Designing a minibinder for a Dolichospermum TolC family protein

Target, a TolC family protein from Dolichospermum: MTFFLVRLGNLAHAENQITTLAKDEGLVRQAIATLAEDQAQAKYAQSQTKRYNELYKNGAVSQDQAQLYSTNSETSQATLQADREAIQNAQAVVRGDKIAI

Starting binder: SSEARELIGIARDMIEQGVFDFAGATLAIAASMMEPDDEEFEEVIELARDGPDELYRGLERAAEGMAEKYPDDDPSLREQLEEVRAARS

Modelled complex:
């Protein structure tokens, strides 16, 4: 009886550790996916900034119009910074999970 | 750019921790921020060339996924990865 209870306890503990690691690896994957989405948006914002800076340099748009796109690009970069930090935080949790195993 | 360099740093940390598919995906995103003649772009390609197969595959999958979503994007990453694939086979 005692030998079987110890074996069942060890199996349940191992399954909990595997489930926790799988959940936390999923959170890393989600954070990377969020970064990928926001990078695509930031790339579009940078492309628009380049376009409107050239138009401003040639006199085709106002400074306010070019600055609007420059501001949007800056906002997109701040979002990417937050996304990078989220990846680092989620990865630290996975690292801790692996150490506990 | 400083943003791409930071992503390469994150990917190198992932490599140290053995999460190579995540590192590859992160490098693909970093490469999408670069011009093909940037020094950091060559760094990404060297990591893919010299790294484990799982790193290369993670990078390849992410590059293919980005190309499907944004087909008008610069094809340089995919072209370089095809050369890396040939060299690794």

All structures and binding effects described here come from computation, not from measurement.

Trial 1. What does Y70→M, in a binder loop, do to the starting design?

Prediction: it ranks far better and becomes the working design. The starting binder cannot be placed reliably on the target, whereas this variant settles with M70 against target A40 and K43. Flexible methionine may suit alanine's methyl group and lysine's hydrocarbon stem better than a rigid ring does.

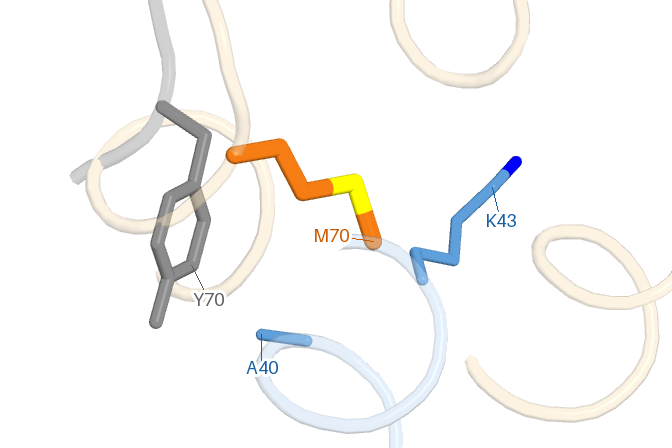
Y70→M beside target A40 and K43, with the old side chain gray, the new one orange and target residues blue. Throughout, dashed lines are the polar contacts of just the one model drawn; the text follows the consensus of the predictions, so the two can differ.

Trial 2. How does F22→L + T26→V, in the binder's second helix, compare?

Prediction: the pair is disfavored by the calculation and is dropped. Binder F22 lies against target E25, V28, R29 and I32, and leucine no longer reaches E25. V26 sits more snugly on target I32 than threonine did, and binder D21 gains a salt bridge to target R29. However, binder S32 loses its hydrogen bonds to target Q39, and binder E3 its salt bridge to target R84.

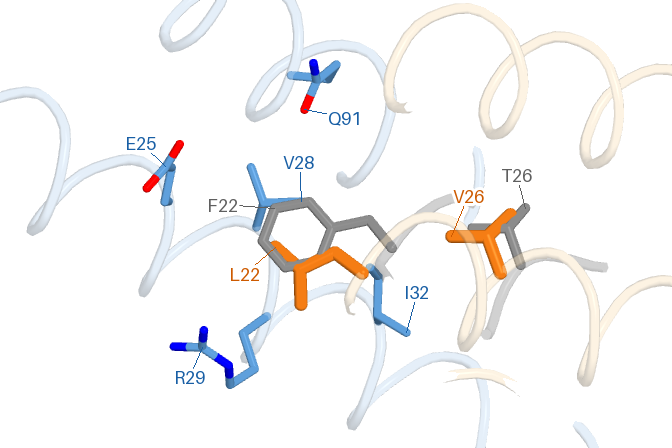
F22→L + T26→V with target E25, V28, R29 and I32.

Trial 3. What about F22→L alone?

Prediction: this variant ranks worse than the working design, so F22 stays. Leucine again misses target E25, and the binder's D21 salt bridge again replaces that of E3. Binder I29 and the S32 backbone also lose hold of target Q39. The broad phenylalanine ring probably covers this patch better than the smaller leucine.

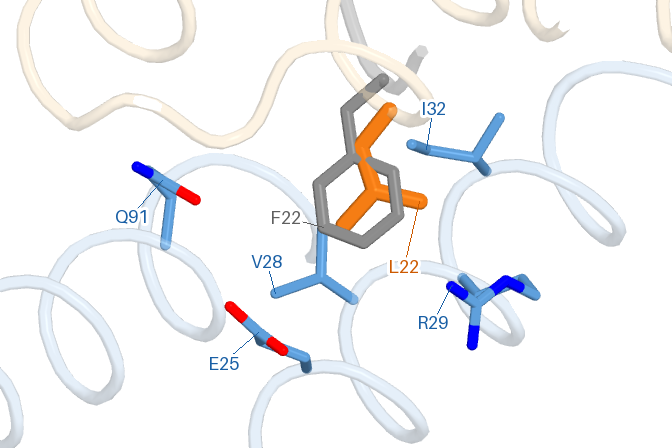
F22→L with target E25, V28, R29 and I32.

Trial 4. How does A62→Y, in the binder's fourth helix, fare?

Prediction: it is a far poorer predicted binder and is set aside. Binder A62 makes no consistent contact with the target, and with tyrosine there the complex has no dependable arrangement. A much larger side chain could disturb its surroundings, but the contacts offer no explanation.

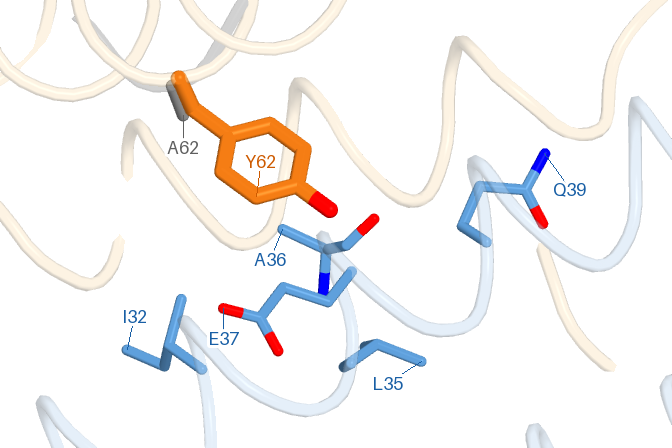
A62→Y, overlaid on the earlier design's pose, near target I32, L35, A36 and Q39.

Trial 5. What follows from I10→F + I29→F, in the binder's first and second helices?

Prediction: the pair ranks far worse and is discarded. Binder I10 rests on target R84 and Q88, and binder I29 on target L35, A36 and Q39. With both rings present, the binder's placement becomes uncertain. Crowding is plausible, though neither mutation can be blamed individually.

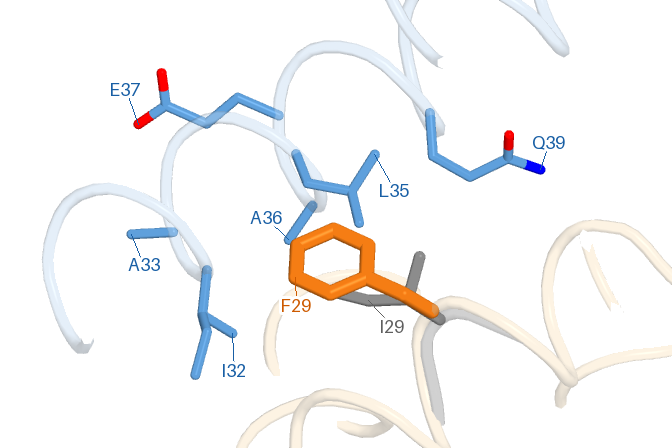
I29→F, overlaid on the earlier design's pose, near target L35, A36 and Q39.

Trial 6. How does the calculation treat S32→N, in the binder's second helix?

Prediction: it is strongly disfavored, and serine remains. Binder S32 hydrogen-bonds to target Q39 through its side chain, and to Q39 and K43 through its backbone. Asparagine adds a side-chain bond to K43 but loses the backbone bond to Q39, while binder M66 leaves target A36. The longer side chain may prevent close seating, although these modest changes do not fully explain so large a drop.

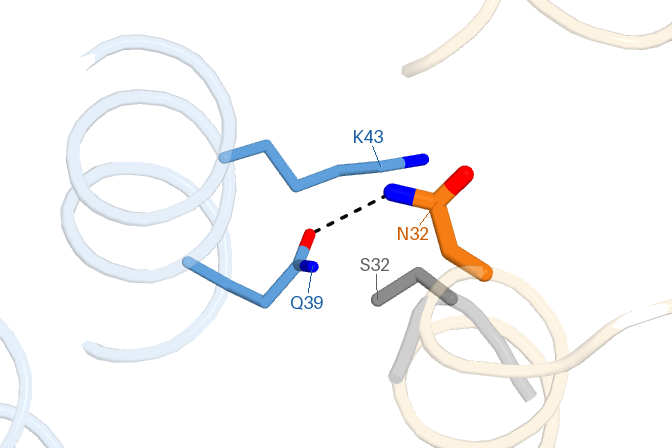
S32→N with target Q39 and K43.

Trial 7. What is the effect of M14→T, in the binder's first helix?

Prediction: it is expected to weaken binding greatly and is not kept. Binder M14 only grazes target V28, I32, I87 and Q91, yet the threonine variant finds no reliable placement. Short, polar threonine probably cannot span this largely hydrophobic patch, and its branching is also less suited to a helix.

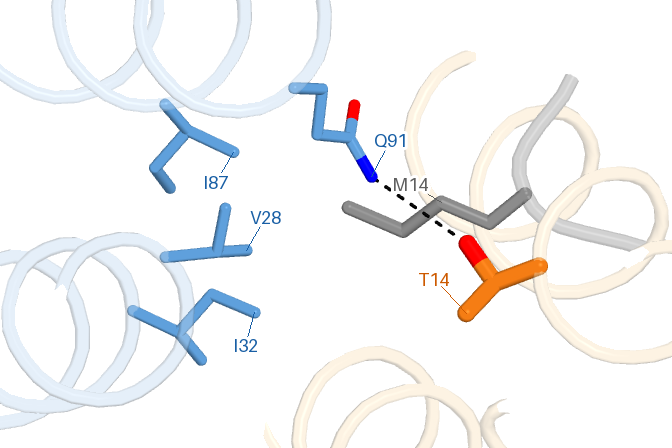
M14→T with target V28, I32, I87 and Q91.

Trial 8. What happens with V19→E + A62→Y, in a binder loop and the fourth helix?

Prediction: the pair is predicted to strengthen binding and joins M70 in the working design. Binder V19 merely brushed target Q91 and K98, while E19 forms a salt bridge with K98, despite lying near the negative target E25. Binder Y62 now covers target I32 and A36. Elsewhere, binder P71 gains contact with target K43, while the E3 salt bridge and the S32 backbone bond to K43 disappear.

Because A62→Y alone ranked far worse, V19→E makes the difference when tyrosine is present. Its salt bridge may secure a pose in which the ring fits, but V19→E is not tested by itself.

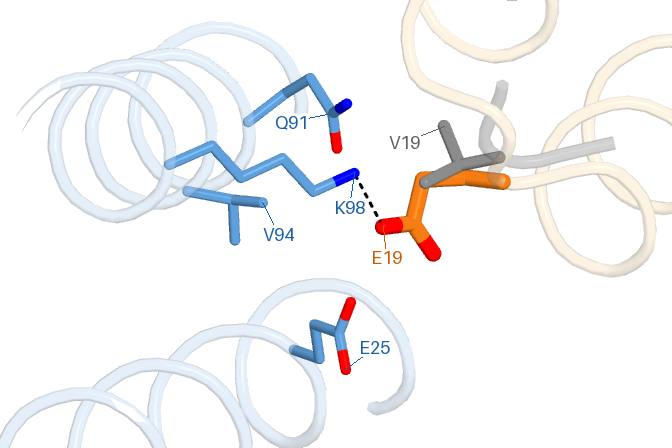
V19→E with target E25, Q91, V94 and K98.

Trial 9. Where does P71→R, in a binder loop, leave the design?

Prediction: it ranks worse, so proline stays. Binder P71 nestles against target K43, Y44 and S47, whereas arginine makes no lasting contact. The binder also loses the E6 salt bridge to target R84, the S32 backbone bond to Q39 and the M66 contact with A36. Proline's rigid ring likely shapes the loop, and a positive charge may be unwelcome near target K43.

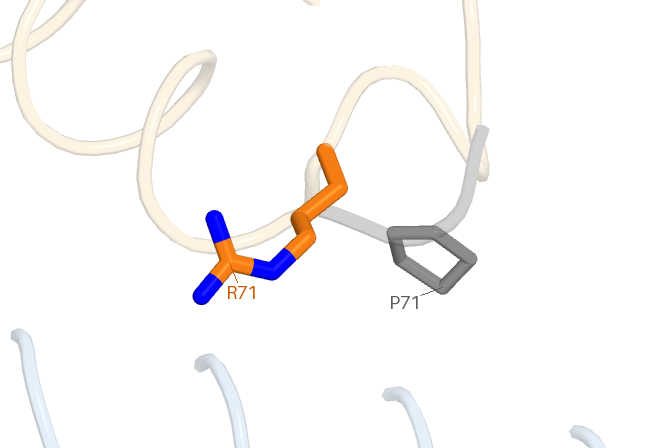
P71→R, with the old binder overlaid on the new pose and no target residue near enough to draw.

Trial 10. What comes of E3→D, in the binder's first helix?

Prediction: the ranking is essentially unchanged, and the working design keeps E3. Aspartate preserves the contact with target R84 and adds a salt bridge to it, while binder Y62 picks up target A33. Binder E6 already pairs with R84, which may be why another acidic partner adds little.

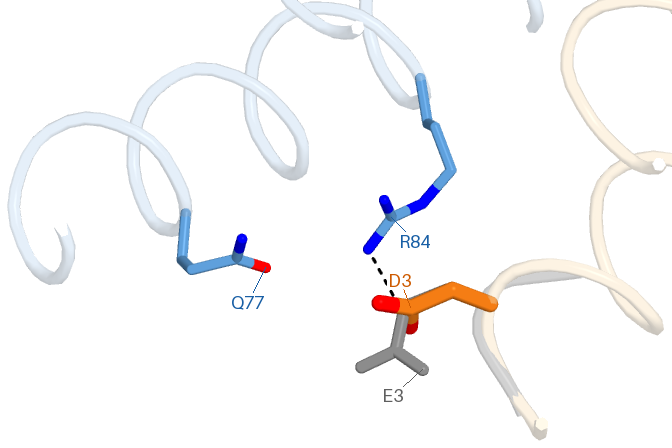
E3→D with target Q77 and R84.

Trial 11. How does L7→E + Y62→V, in the binder's first and fourth helices, rank?

Prediction: the result is a poorer predicted binder, and neither mutation is retained. Binder L7 touches target L35 and R84; glutamate gains a salt bridge to R84 but gives up L35. Binder V62 only skims target A36, where tyrosine covered both I32 and A36. The lost hydrophobic contact may outweigh the new charge pair, though each mutation's share is unknown.

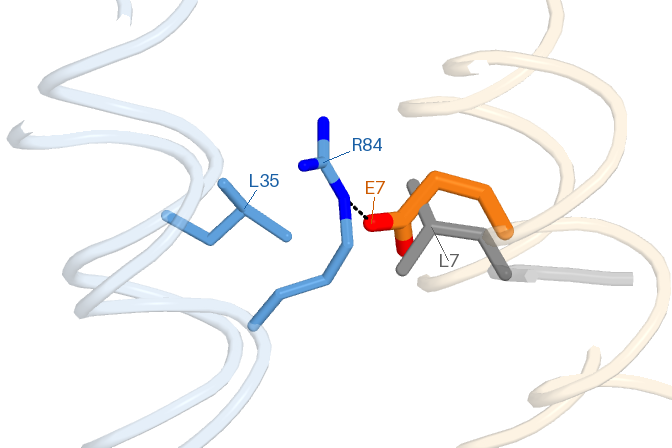
L7→E with target L35 and R84.

Trial 12. What do the binder loop mutations E19→D + P71→A do?

Prediction: together they are heavily disfavored and are dropped. The binder no longer has a trustworthy position on the target. Shorter aspartate may struggle to reach target K98, and alanine lacks the ring that met target K43, Y44 and S47. Either or both could be responsible.

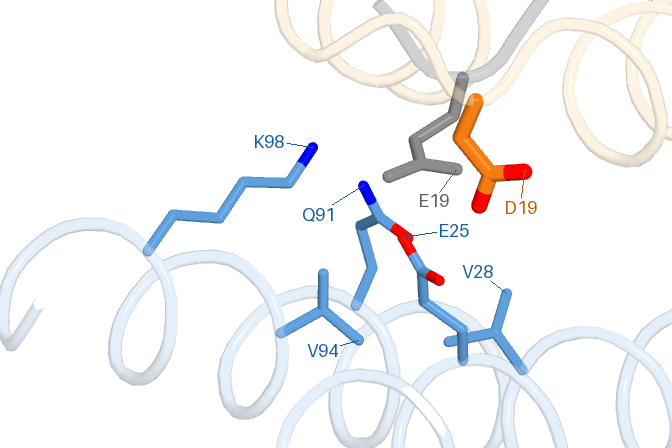
E19→D, overlaid on the earlier design's pose, near target E25, Q91 and K98.

Trial 13. How about I29→V + D73→N, in the binder's second helix and a loop?

Prediction: the pair is predicted to weaken binding and is not adopted. Binder V29 still meets target L35, A36 and Q39, and binder residue 73 trades a faint contact with target S47 for one with K43. Binder E3 replaces E6 as the salt-bridge partner of target R84, while the S32 backbone bond to Q39 and the M66 contact with A36 vanish. A smaller side chain and a lost negative charge are both possible causes.

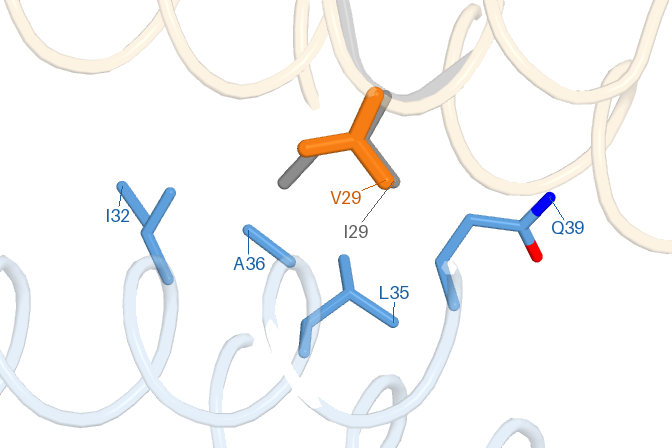
I29→V with target L35, A36 and Q39.

Trial 14. What does L7→M + I10→L, in the binder's first helix, bring?

Prediction: it ranks about the same, leaving the working design as it is. Binder M7 keeps target L35 and R84, and binder L10 keeps target Q88. Similar-sized hydrophobic residues seem acceptable here, even though binder I29 loses target Q39 and binder D74 loses its salt bridge to target K43.

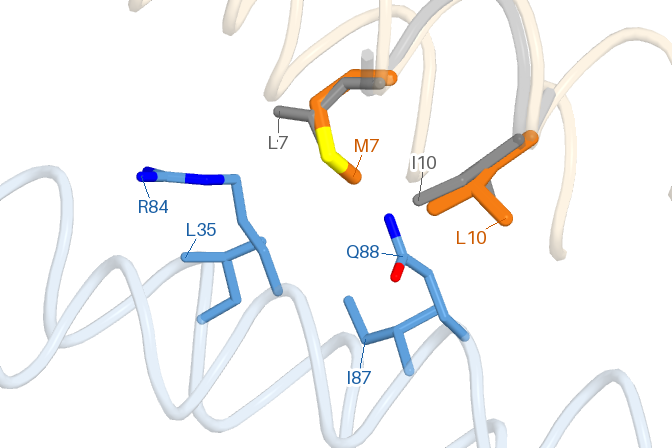
L7→M + I10→L with target L35, R84 and Q88.

Trial 15. What is the outcome of M70→R, in a binder loop?

Prediction: the calculation disfavors it, and methionine stays. Binder M70 lies against target A40 and K43, but arginine hardly reaches A40 and loses K43. The binder's E6 salt bridge and S32 backbone bond to target Q39 also go. As at position 71, repulsion from target K43 is a plausible cause.

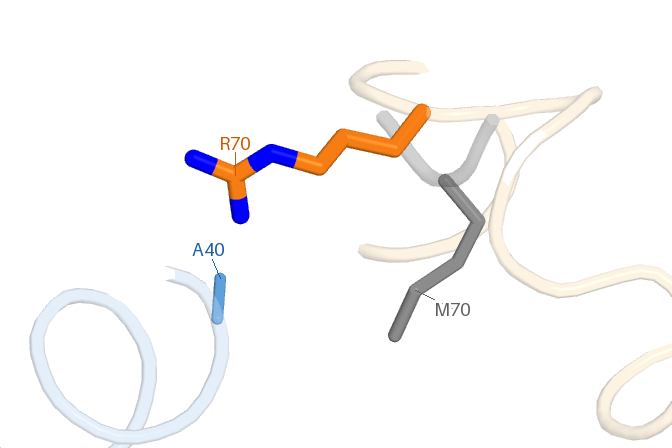
M70→R near target A40, with the old binder overlaid on the new pose.

Trial 16. How does I29→A, in the binder's second helix, turn out?

Prediction: it ranks far worse and is discarded. Alanine gives up isoleucine's packing against target L35, A36 and Q39, making only a backbone hydrogen bond to Q39. The binder shifts, its L7 leaves target L35, and its S32 loses its bonds to target Q39. Isoleucine's bulk appears to hold the neighboring contacts in place.

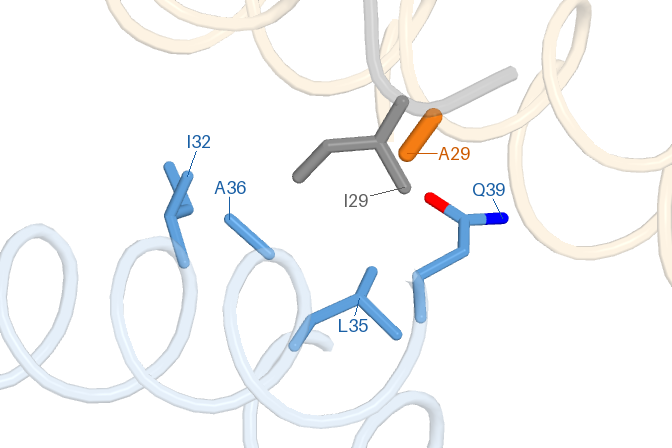
I29→A with target L35, A36 and Q39.

Trial 17. What does E6→R + L7→V, in the binder's first helix, do?

Prediction: there is no clear change in rank, and the pair is not carried forward. Binder E6 bonded to target R84 and Q88; arginine instead lies against R84, positive charge beside positive charge. Binder V7 keeps R84 but loses target L35. Binder E3 takes over the salt bridge, which may compensate, and the binder's S32, K69 and P71 contacts change around target Q39, A40 and K43.

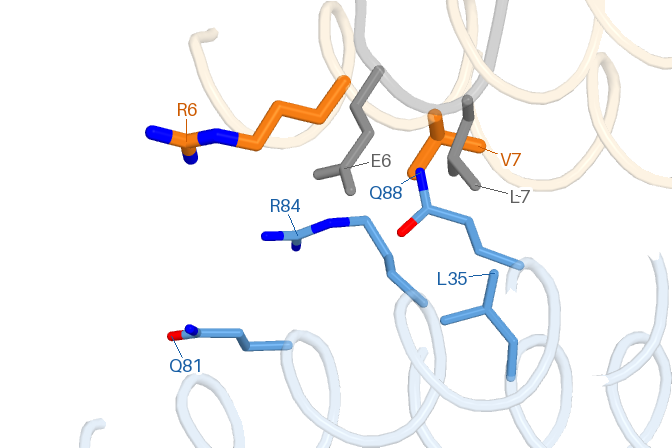
E6→R + L7→V with target L35, R84 and Q88.

The best design overall comes from trial 8 and carries V19→E + A62→Y + Y70→M. It ranks far better than the start and has a confidently predicted interface.

Final binder: SSEARELIGIARDMIEQGEFDFAGATLAIAASMMEPDDEEFEEVIELARDGPDELYRGLERYAEGMAEKMPDDDPSLREQLEEVRAARS

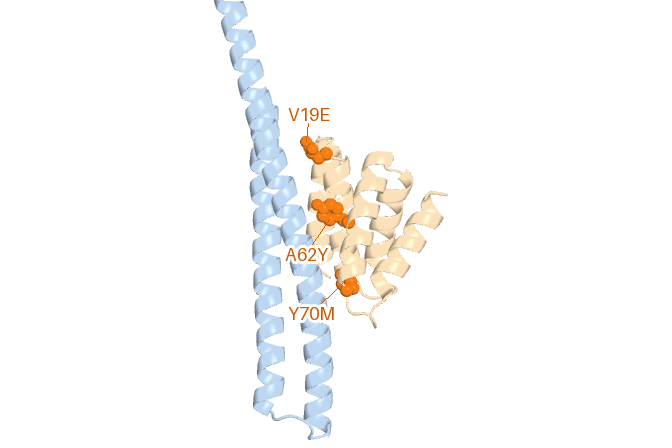
The final complex, with the target pale blue, the binder pale orange and side chains that differ from the start as orange spheres.

The predictions favor a binder that covers the target's helical surface from V28 to A40 with well-fitted hydrophobic side chains. Binder position 29 suits isoleucine against target L35, A36 and Q39; alanine ranks far worse, and pairs containing valine or phenylalanine also lose ground. Binder F22 is preferred to leucine over target V28, R29 and I32, and M14 to threonine beside target I32. Binder Y62 covers target I32 and A36, but is favored only in company with E19, which pairs with target K98.

Around target Q39 and K43, the calculation favors small, hydrogen-bonding serine at binder position 32, flexible methionine at 70 and proline at 71. Asparagine at 32, tyrosine at 70 and arginine at 70 or 71 are choices to avoid. The binder's first helix is more forgiving near target R84, where several changes at positions 3, 6, 7 and 10 leave the ranking level and extra salt bridges bring no evident gain. The predictions favor preserving close fit over adding polar contacts at its expense.